Engineer: The binder is a nanobody, and it covers a helix and a neighbouring strand on its target, a VRR-NUC domain-containing protein.

The target sequence is: MPSPKTAFIPKISEVQFQQQVIDLARIYGYHLTYHPFDSRRSRAGWPDLVLANSARSRVLIRELKTDVGKVSPDQLEWLGVLQLSGINAGVWRPMDLRNGHIIKDLRGDE

The starting design is: QVQLQESGGGLVQPGGSLRLSCAASGRVLSSDYMSWFRQAPGKEREFVATATGDGGETFYADSVQGRFTVSRDNAKNTVYLQMNSLKPEDTAVYYCAIFNLNLPTGENAYWGQGTQVTVSS

Co-folded model of the target and the binder:
Amino acid sequence: MPSPKTAFIPKISEVQFQQQVIDLARIYGYHLTYHPFDSRRSRAGWPDLVLANSARSRVLIRELKTDVGKVSPDQLEWLGVLQLSGINAGVWRPMDLRNGHIIKDLRGDE
Amino acid sequence: QVQLQESGGGLVQPGGSLRLSCAASGRVLSSDYMSWFRQAPGKEREFVATATGDGGETFYADSVQGRFTVSRDNAKNTVYLQMNSLKPEDTAVYYCAIFNLNLPTGENAYWGQGTQVTVSS
Repeated sequence: MPSPKTAFIPKISEVQFQQQVIDLARIYGYHLTYHPFDSRRSRAGWPDLVLANSARSRVLIRELKTDVGKVSPDQLEWLGVLQLSGINAGVWRPMDLRNGHIIKDLRGDE
Repeated sequence: QVQLQESGGGLVQPGGSLRLSCAASGRVLSSDYMSWFRQAPGKEREFVATATGDGGETFYADSVQGRFTVSRDNAKNTVYLQMNSLKPEDTAVYYCAIFNLNLPTGENAYWGQGTQVTVSS
């Protein structure tokens, strides 16, 4: 039997990751955040999170996944079409917090 | 910048096959999704299929699953759509698109100009 693979740093749930992202976004001036409370009332695949910062004139739309979670075909269609329409849309995973990609997105720096 | 050029469209009878190609020029990453969309007259543009070079991920719309196959030649920056068992409802302009969900921007998202596929007896 392989032993349980519990890392020294516990894996976070998607819900915990979402809260960390929302908290961080507020620090960077994104005080208005929206996520659908009941996804059953949204078209399939609609992204988890909308972040707005009027001072920076920025809106970000993001699907949040665990590090191993897969993007569904409906999610891919939404995110792809949003990007193809000029909207800042994409996927964030906990690794993107650890490696600084989320912070870079929130700041708007290259 | 990326420019996309589709080819391979045409007129075919129901039950027939066509193979579309889309060649990309410019900076293309293996992690980019190269995708096919289609737009029938009077309808919204809809997703058909997509592939990345990384790990060979492919996704299909339900309406084409099992009939269409997307593939990608990373050396040529080209995505292909093999369309089998074609039906009149597959009639549309087929557009190639490229985008990357893991990069922080919509700047890397581009459309091709489209190629017409007509399935008619």

How do they meet?

Analyst: The target helix presents L76 to binder Y33, T50, F59, F99 and L101, and L84 to binder F37, A97, F99, A109 and W111. Binder L101 also reaches V91 on the strand. Numbering runs sequentially along each chain, with no antibody scheme. All structures and outcomes here are computed predictions, plausible but unverified by experiment.

Engineer: With the start as the baseline, what about A to Q at position 97 and N to Y at position 100?

Analyst: This CDR3 pair is predicted to be severely damaging. In the baseline, A97 rests against target L84, and N100 makes a backbone hydrogen bond to target Q83. The variant has no reliable placement, so crowding by the larger side chains is only a guess.

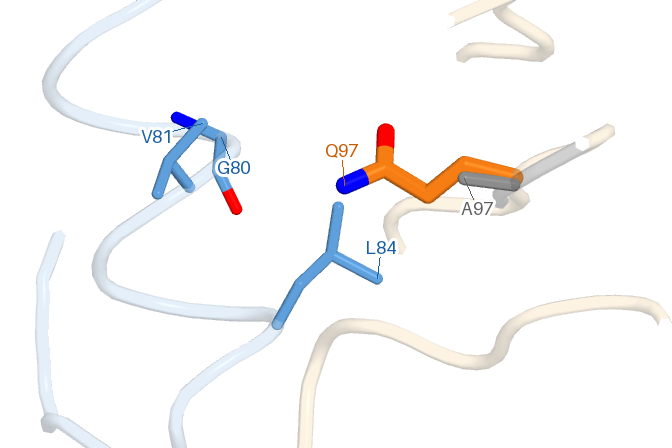
A to Q at position 97 is overlaid on the baseline pose, with the old side chain gray, the new one orange, and target G80, V81 and L84 blue. The close-ups each come from a single predicted structure, whose polar contacts are dashed; the discussion ignores those that don't recur across predictions.

Engineer: And F to L at position 99 with L to N at position 101?

Analyst: That is a far poorer predicted binder. F99 covers target L76, G80 and L84, while L101 sits among target L76, L79 and V91. The new contacts are uncertain, but a smaller residue and a polar one plausibly suit this greasy surface less well.

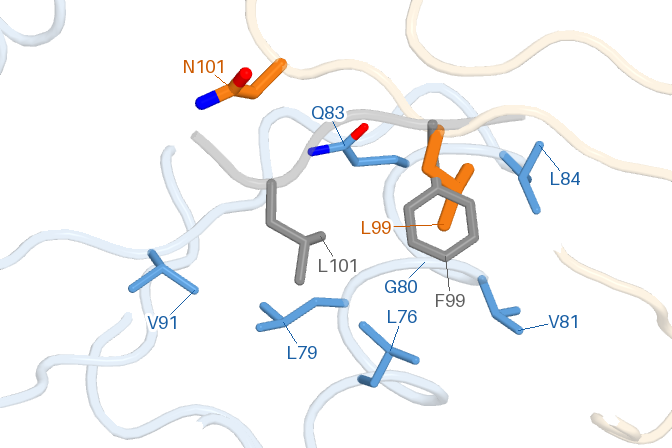
L to N at position 101 and F to L at position 99 are overlaid on the baseline pose near target L76, L79 and G80.

Engineer: What about F to Y at position 59 with L to Q at position 101?

Analyst: It is far inferior by the score. Both edits add polarity at nonpolar contacts, where F59 meets target P73 and L76, and L101 spans helix and strand. With no dependable pose for the variant, the cause stays open.

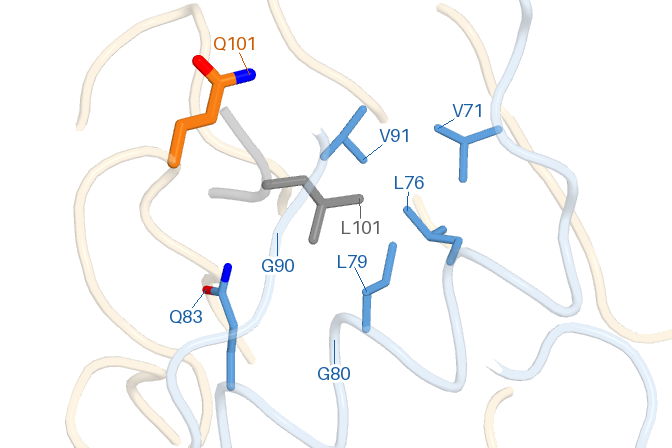
L to Q at position 101 is overlaid on the baseline pose near target L76, L79 and V91.

Engineer: Take E to Y at position 57 with N to S at position 100.

Analyst: These are predicted to be very damaging. E57 only grazes target K70, whereas N100 has the backbone bond to target Q83. Serine might alter the loop's shape, but the variant cannot be placed with confidence.

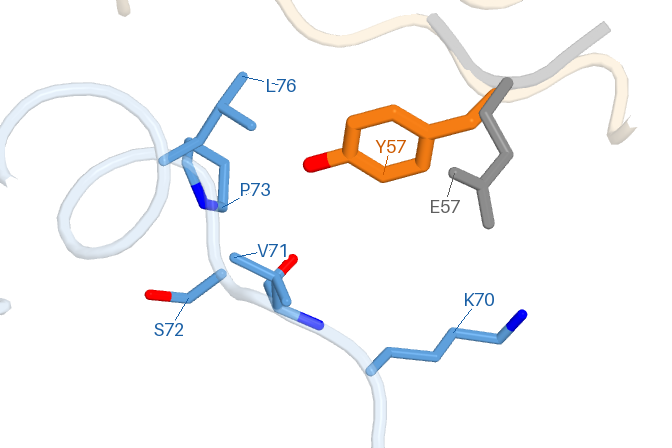
E to Y at position 57 is overlaid on the baseline pose near target K70, V71 and P73.

Engineer: How about T to R at position 52 and E to R at position 107?

Analyst: This variant is superior by the score and becomes the baseline. Neither position holds a steady target contact before or after. The binder gains positive charge, but the contacts do not explain the improvement.

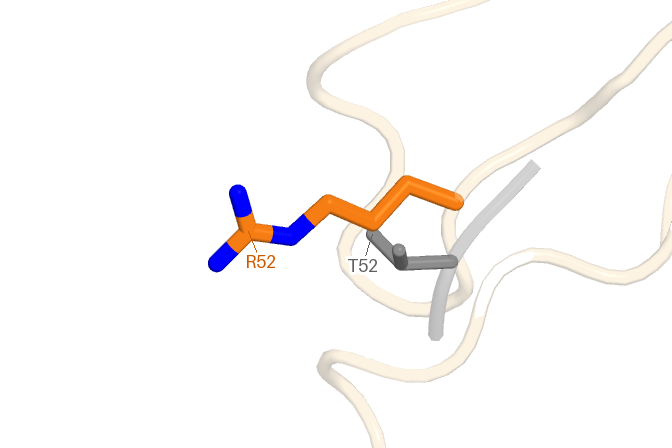
T to R at position 52 is shown, with no target residue near enough to draw.

Engineer: What of T to S at position 50 with F to L at position 99?

Analyst: It is a much poorer predicted binder. T50 and F99 both lie against target L76; serine only brushes it, and leucine keeps just target G80. A new backbone hydrogen bond from binder T105 to target D105 apparently cannot offset the thinner packing.

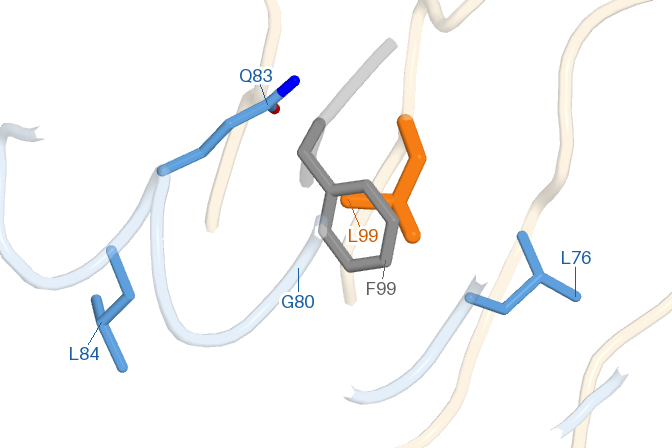
F to L at position 99 is shown beside target L76, G80 and L84.

Engineer: And F to L at position 99 with L to F at position 103?

Analyst: The pair is predicted to be damaging. L103 only skims the target, while F103 lies against target H101, K104 and D105. However, the binder shifts and position 99 loses target L76, which may outweigh that gain.

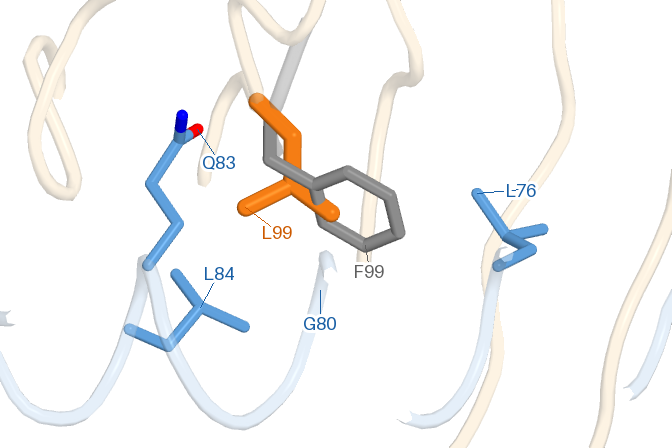
F to L at position 99 appears with target L76, G80, Q83 and L84.

Engineer: What about A to F at position 97 with F to I at position 99?

Analyst: By the score, it is inferior. F97 reaches target G80 as well as L84, but I99 trades the old ring's contacts for target Q83. The binder moves, taking F37 off target V81 and L84 and bringing R52 near the like-charged target R93. A ring at 97 seems no substitute for one at 99.

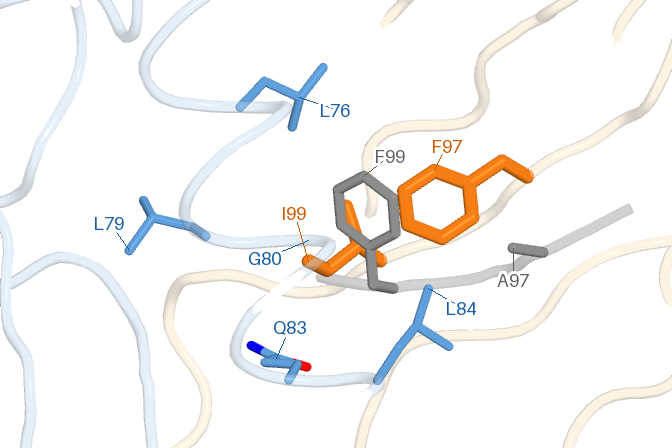
F to I at position 99 and A to F at position 97 are shown near target G80, Q83 and L84.

Engineer: Consider F to D at position 59 with F to L at position 99.

Analyst: That gives a poorer predicted binder. D59 keeps target P73 and forms a salt bridge with target K70, but both edited residues leave target L76. As the pose changes, binder F37 and A97 lose target L84, though R45 gains it. The salt bridge seems insufficient compensation.

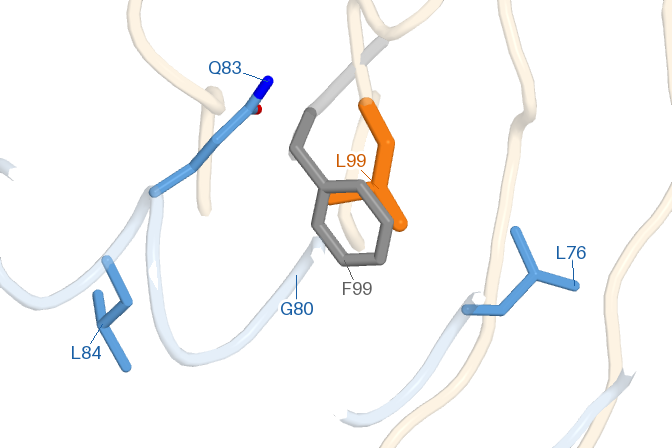
F to L at position 99 is drawn with target L76, G80 and L84.

Engineer: And F to L at position 59 with F to Y at position 99?

Analyst: The variant is inferior by the score. L59 retains target P73 and L76. Y99 retains target G80 and L84 but loses L76, and binder L101 loses its baseline contact with target V71. The added hydroxyl may reposition the ring, although neither edit is isolated.

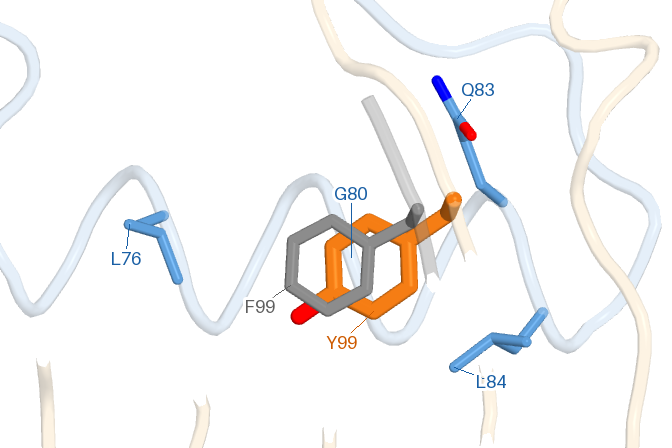
F to Y at position 99 is shown beside target L76, G80 and L84.

Engineer: What about L to V at position 101 and P to V at position 104?

Analyst: Together they are predicted to be tolerated, and the baseline stays. V101 keeps target L79 and V91, including a backbone-to-backbone hydrogen bond with V91, but loses V71 and L76. Binder T50 also leaves L76. Where P104 grazes target D105, V104 rests on target H101, so gains and losses may cancel.

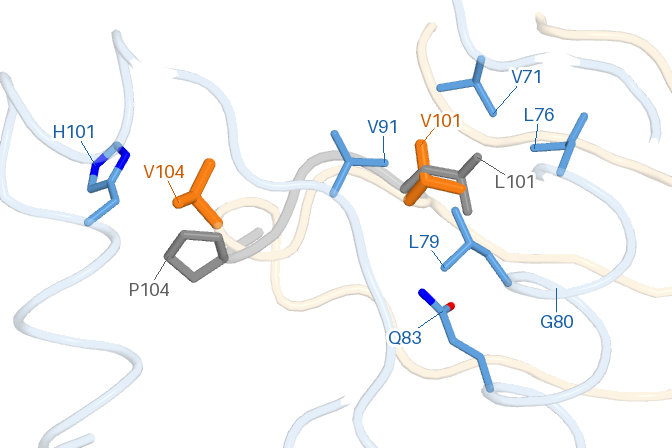
L to V at position 101 and P to V at position 104 appear with target L79, V91 and H101.

Engineer: How about N to S at position 100 with L to Y at position 101?

Analyst: That is far inferior by the score. Binder N100 bonds to target Q83, and L101 fits among target V71, L76, L79 and V91. Tyrosine may be too bulky there, but no trustworthy pose emerges, and the serine also features in an earlier steep loss.

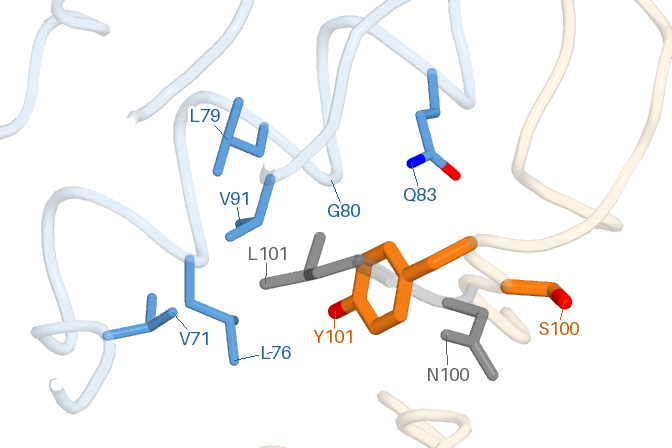
L to Y at position 101 and N to S at position 100 are overlaid on the baseline pose near target L79, Q83 and V91.

Engineer: And P to A at position 104 alone?

Analyst: It is predicted to be advantageous and joins the baseline. Proline's faint touch on target D105 gives way to alanine resting on target H101. Binder F59 gains target S72, while F99 loses target L84. Removing proline's ring frees a backbone NH and may let the loop settle.

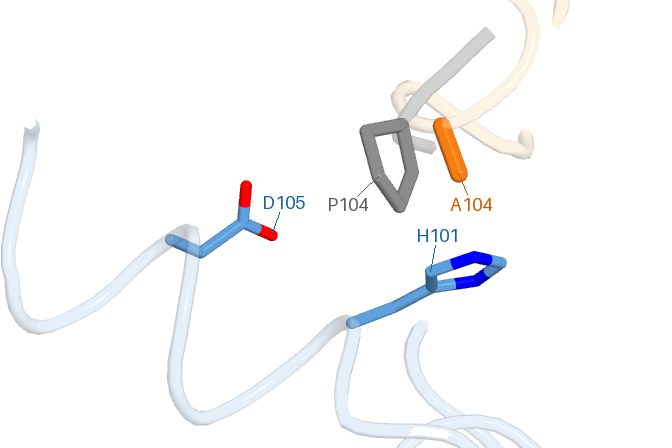
P to A at position 104 is shown with target H101 and D105.

Engineer: What of L to T at position 103 with Y to Q at position 110?

Analyst: This is a better predicted binder, and both edits carry forward. L103 lies against target A89 and G90 in the baseline, whereas T103 hydrogen bonds to target H101 and D105. Position 110 only skims target L84 either way. The new bonds are a plausible reason, but the edits are not separated.

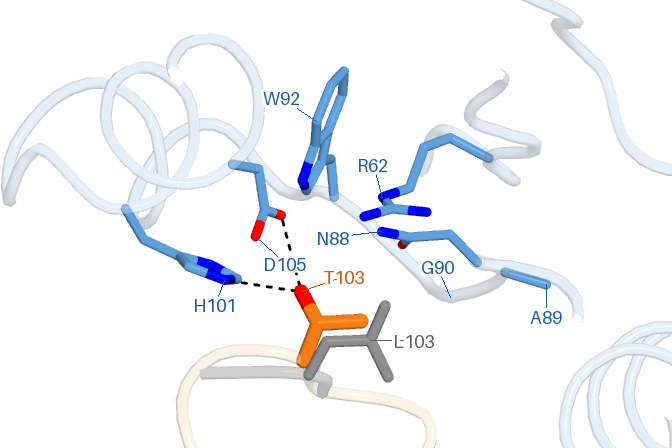
L to T at position 103 appears with target A89, G90, H101 and D105.

Engineer: Take E to V at position 57 with T to N at position 103.

Analyst: These are predicted to be damaging. V57 loses faint contacts with target K70 and V71. N103 bonds to the backbone of target A89 instead of H101 and D105, suggesting that reach and geometry matter as well as polarity.

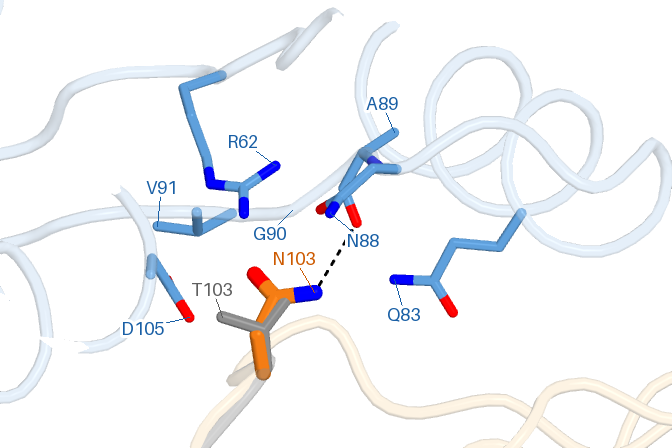
T to N at position 103 is shown near target A89, G90 and D105.

Engineer: What about F to L at position 99 alone?

Analyst: It is inferior by the score. Phenylalanine spans target L76 and G80, while leucine reaches only G80. This isolates a cost for the edit, probably because the smaller side chain covers less of the helix.

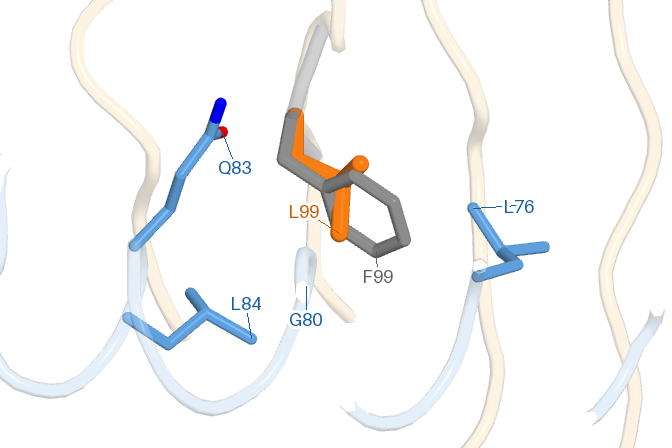
F to L at position 99 is drawn beside target L76 and G80.

Engineer: And Y to M at position 33 with T to E at position 103?

Analyst: That is a far poorer predicted binder. M33 keeps target L76, but E103 loses the bonds to target H101 and D105 and merely brushes Q83, perhaps repelled by the aspartate. Binder A104 moves from target H101 to N88 and A89, and target L84 loses binder F37 while regaining F99.

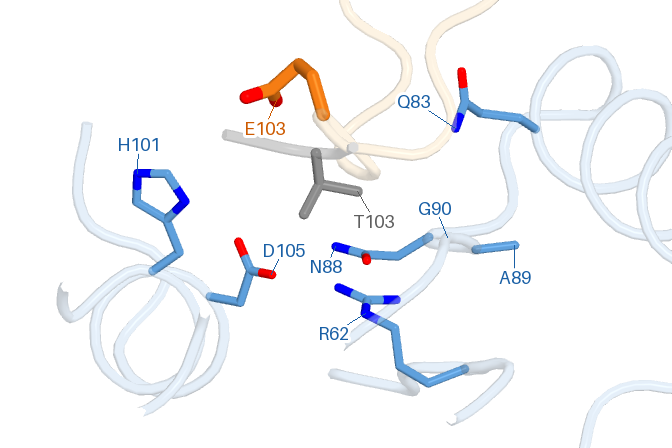
T to E at position 103 appears with target Q83, H101 and D105.

Engineer: Which design is best overall?

Analyst: The one carrying R52, T103, A104, R107 and Q110. It is far superior to the start by the score, with a confidently predicted interface.

Its sequence is: QVQLQESGGGLVQPGGSLRLSCAASGRVLSSDYMSWFRQAPGKEREFVATARGDGGETFYADSVQGRFTVSRDNAKNTVYLQMNSLKPEDTAVYYCAIFNLNTATGRNAQWGQGTQVTVSS

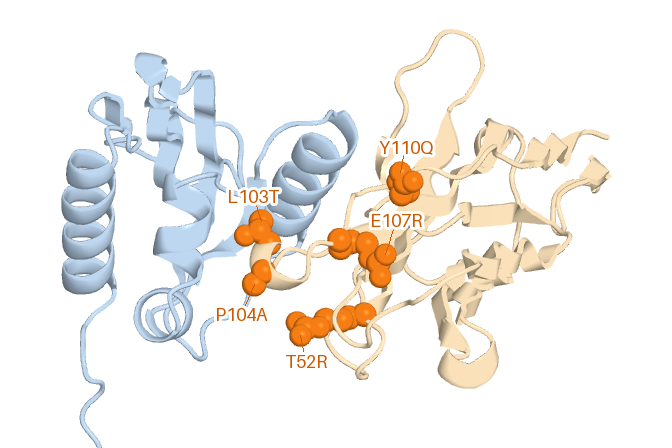
The final complex shows the target in pale blue, the binder in pale orange, and side chains that differ from the start as orange spheres.

Engineer: What does this target want from a binder?

Analyst: The predictions favor broad, largely nonpolar cover of the helix, with binder Y33, T50, F59 and F99 around target L76, and binder F37, A97, A109 and W111 around target L84. They favor phenylalanine at 99, over the small target G80, and an aliphatic residue at 101, whose backbone pairs with target V91, next to N100 bonding to target Q83.

Further along the loop, they favor a short hydroxyl side chain at 103 and alanine at 104, facing target H101 and D105. The arginines at 52 and 107 help as a pair, for unclear reasons.

They disfavor leucine at 99. Less certainly, because the edits come in pairs, they also disfavor large residues at 97, replacing N100, polar or bulky residues at 101, and asparagine or glutamate at 103.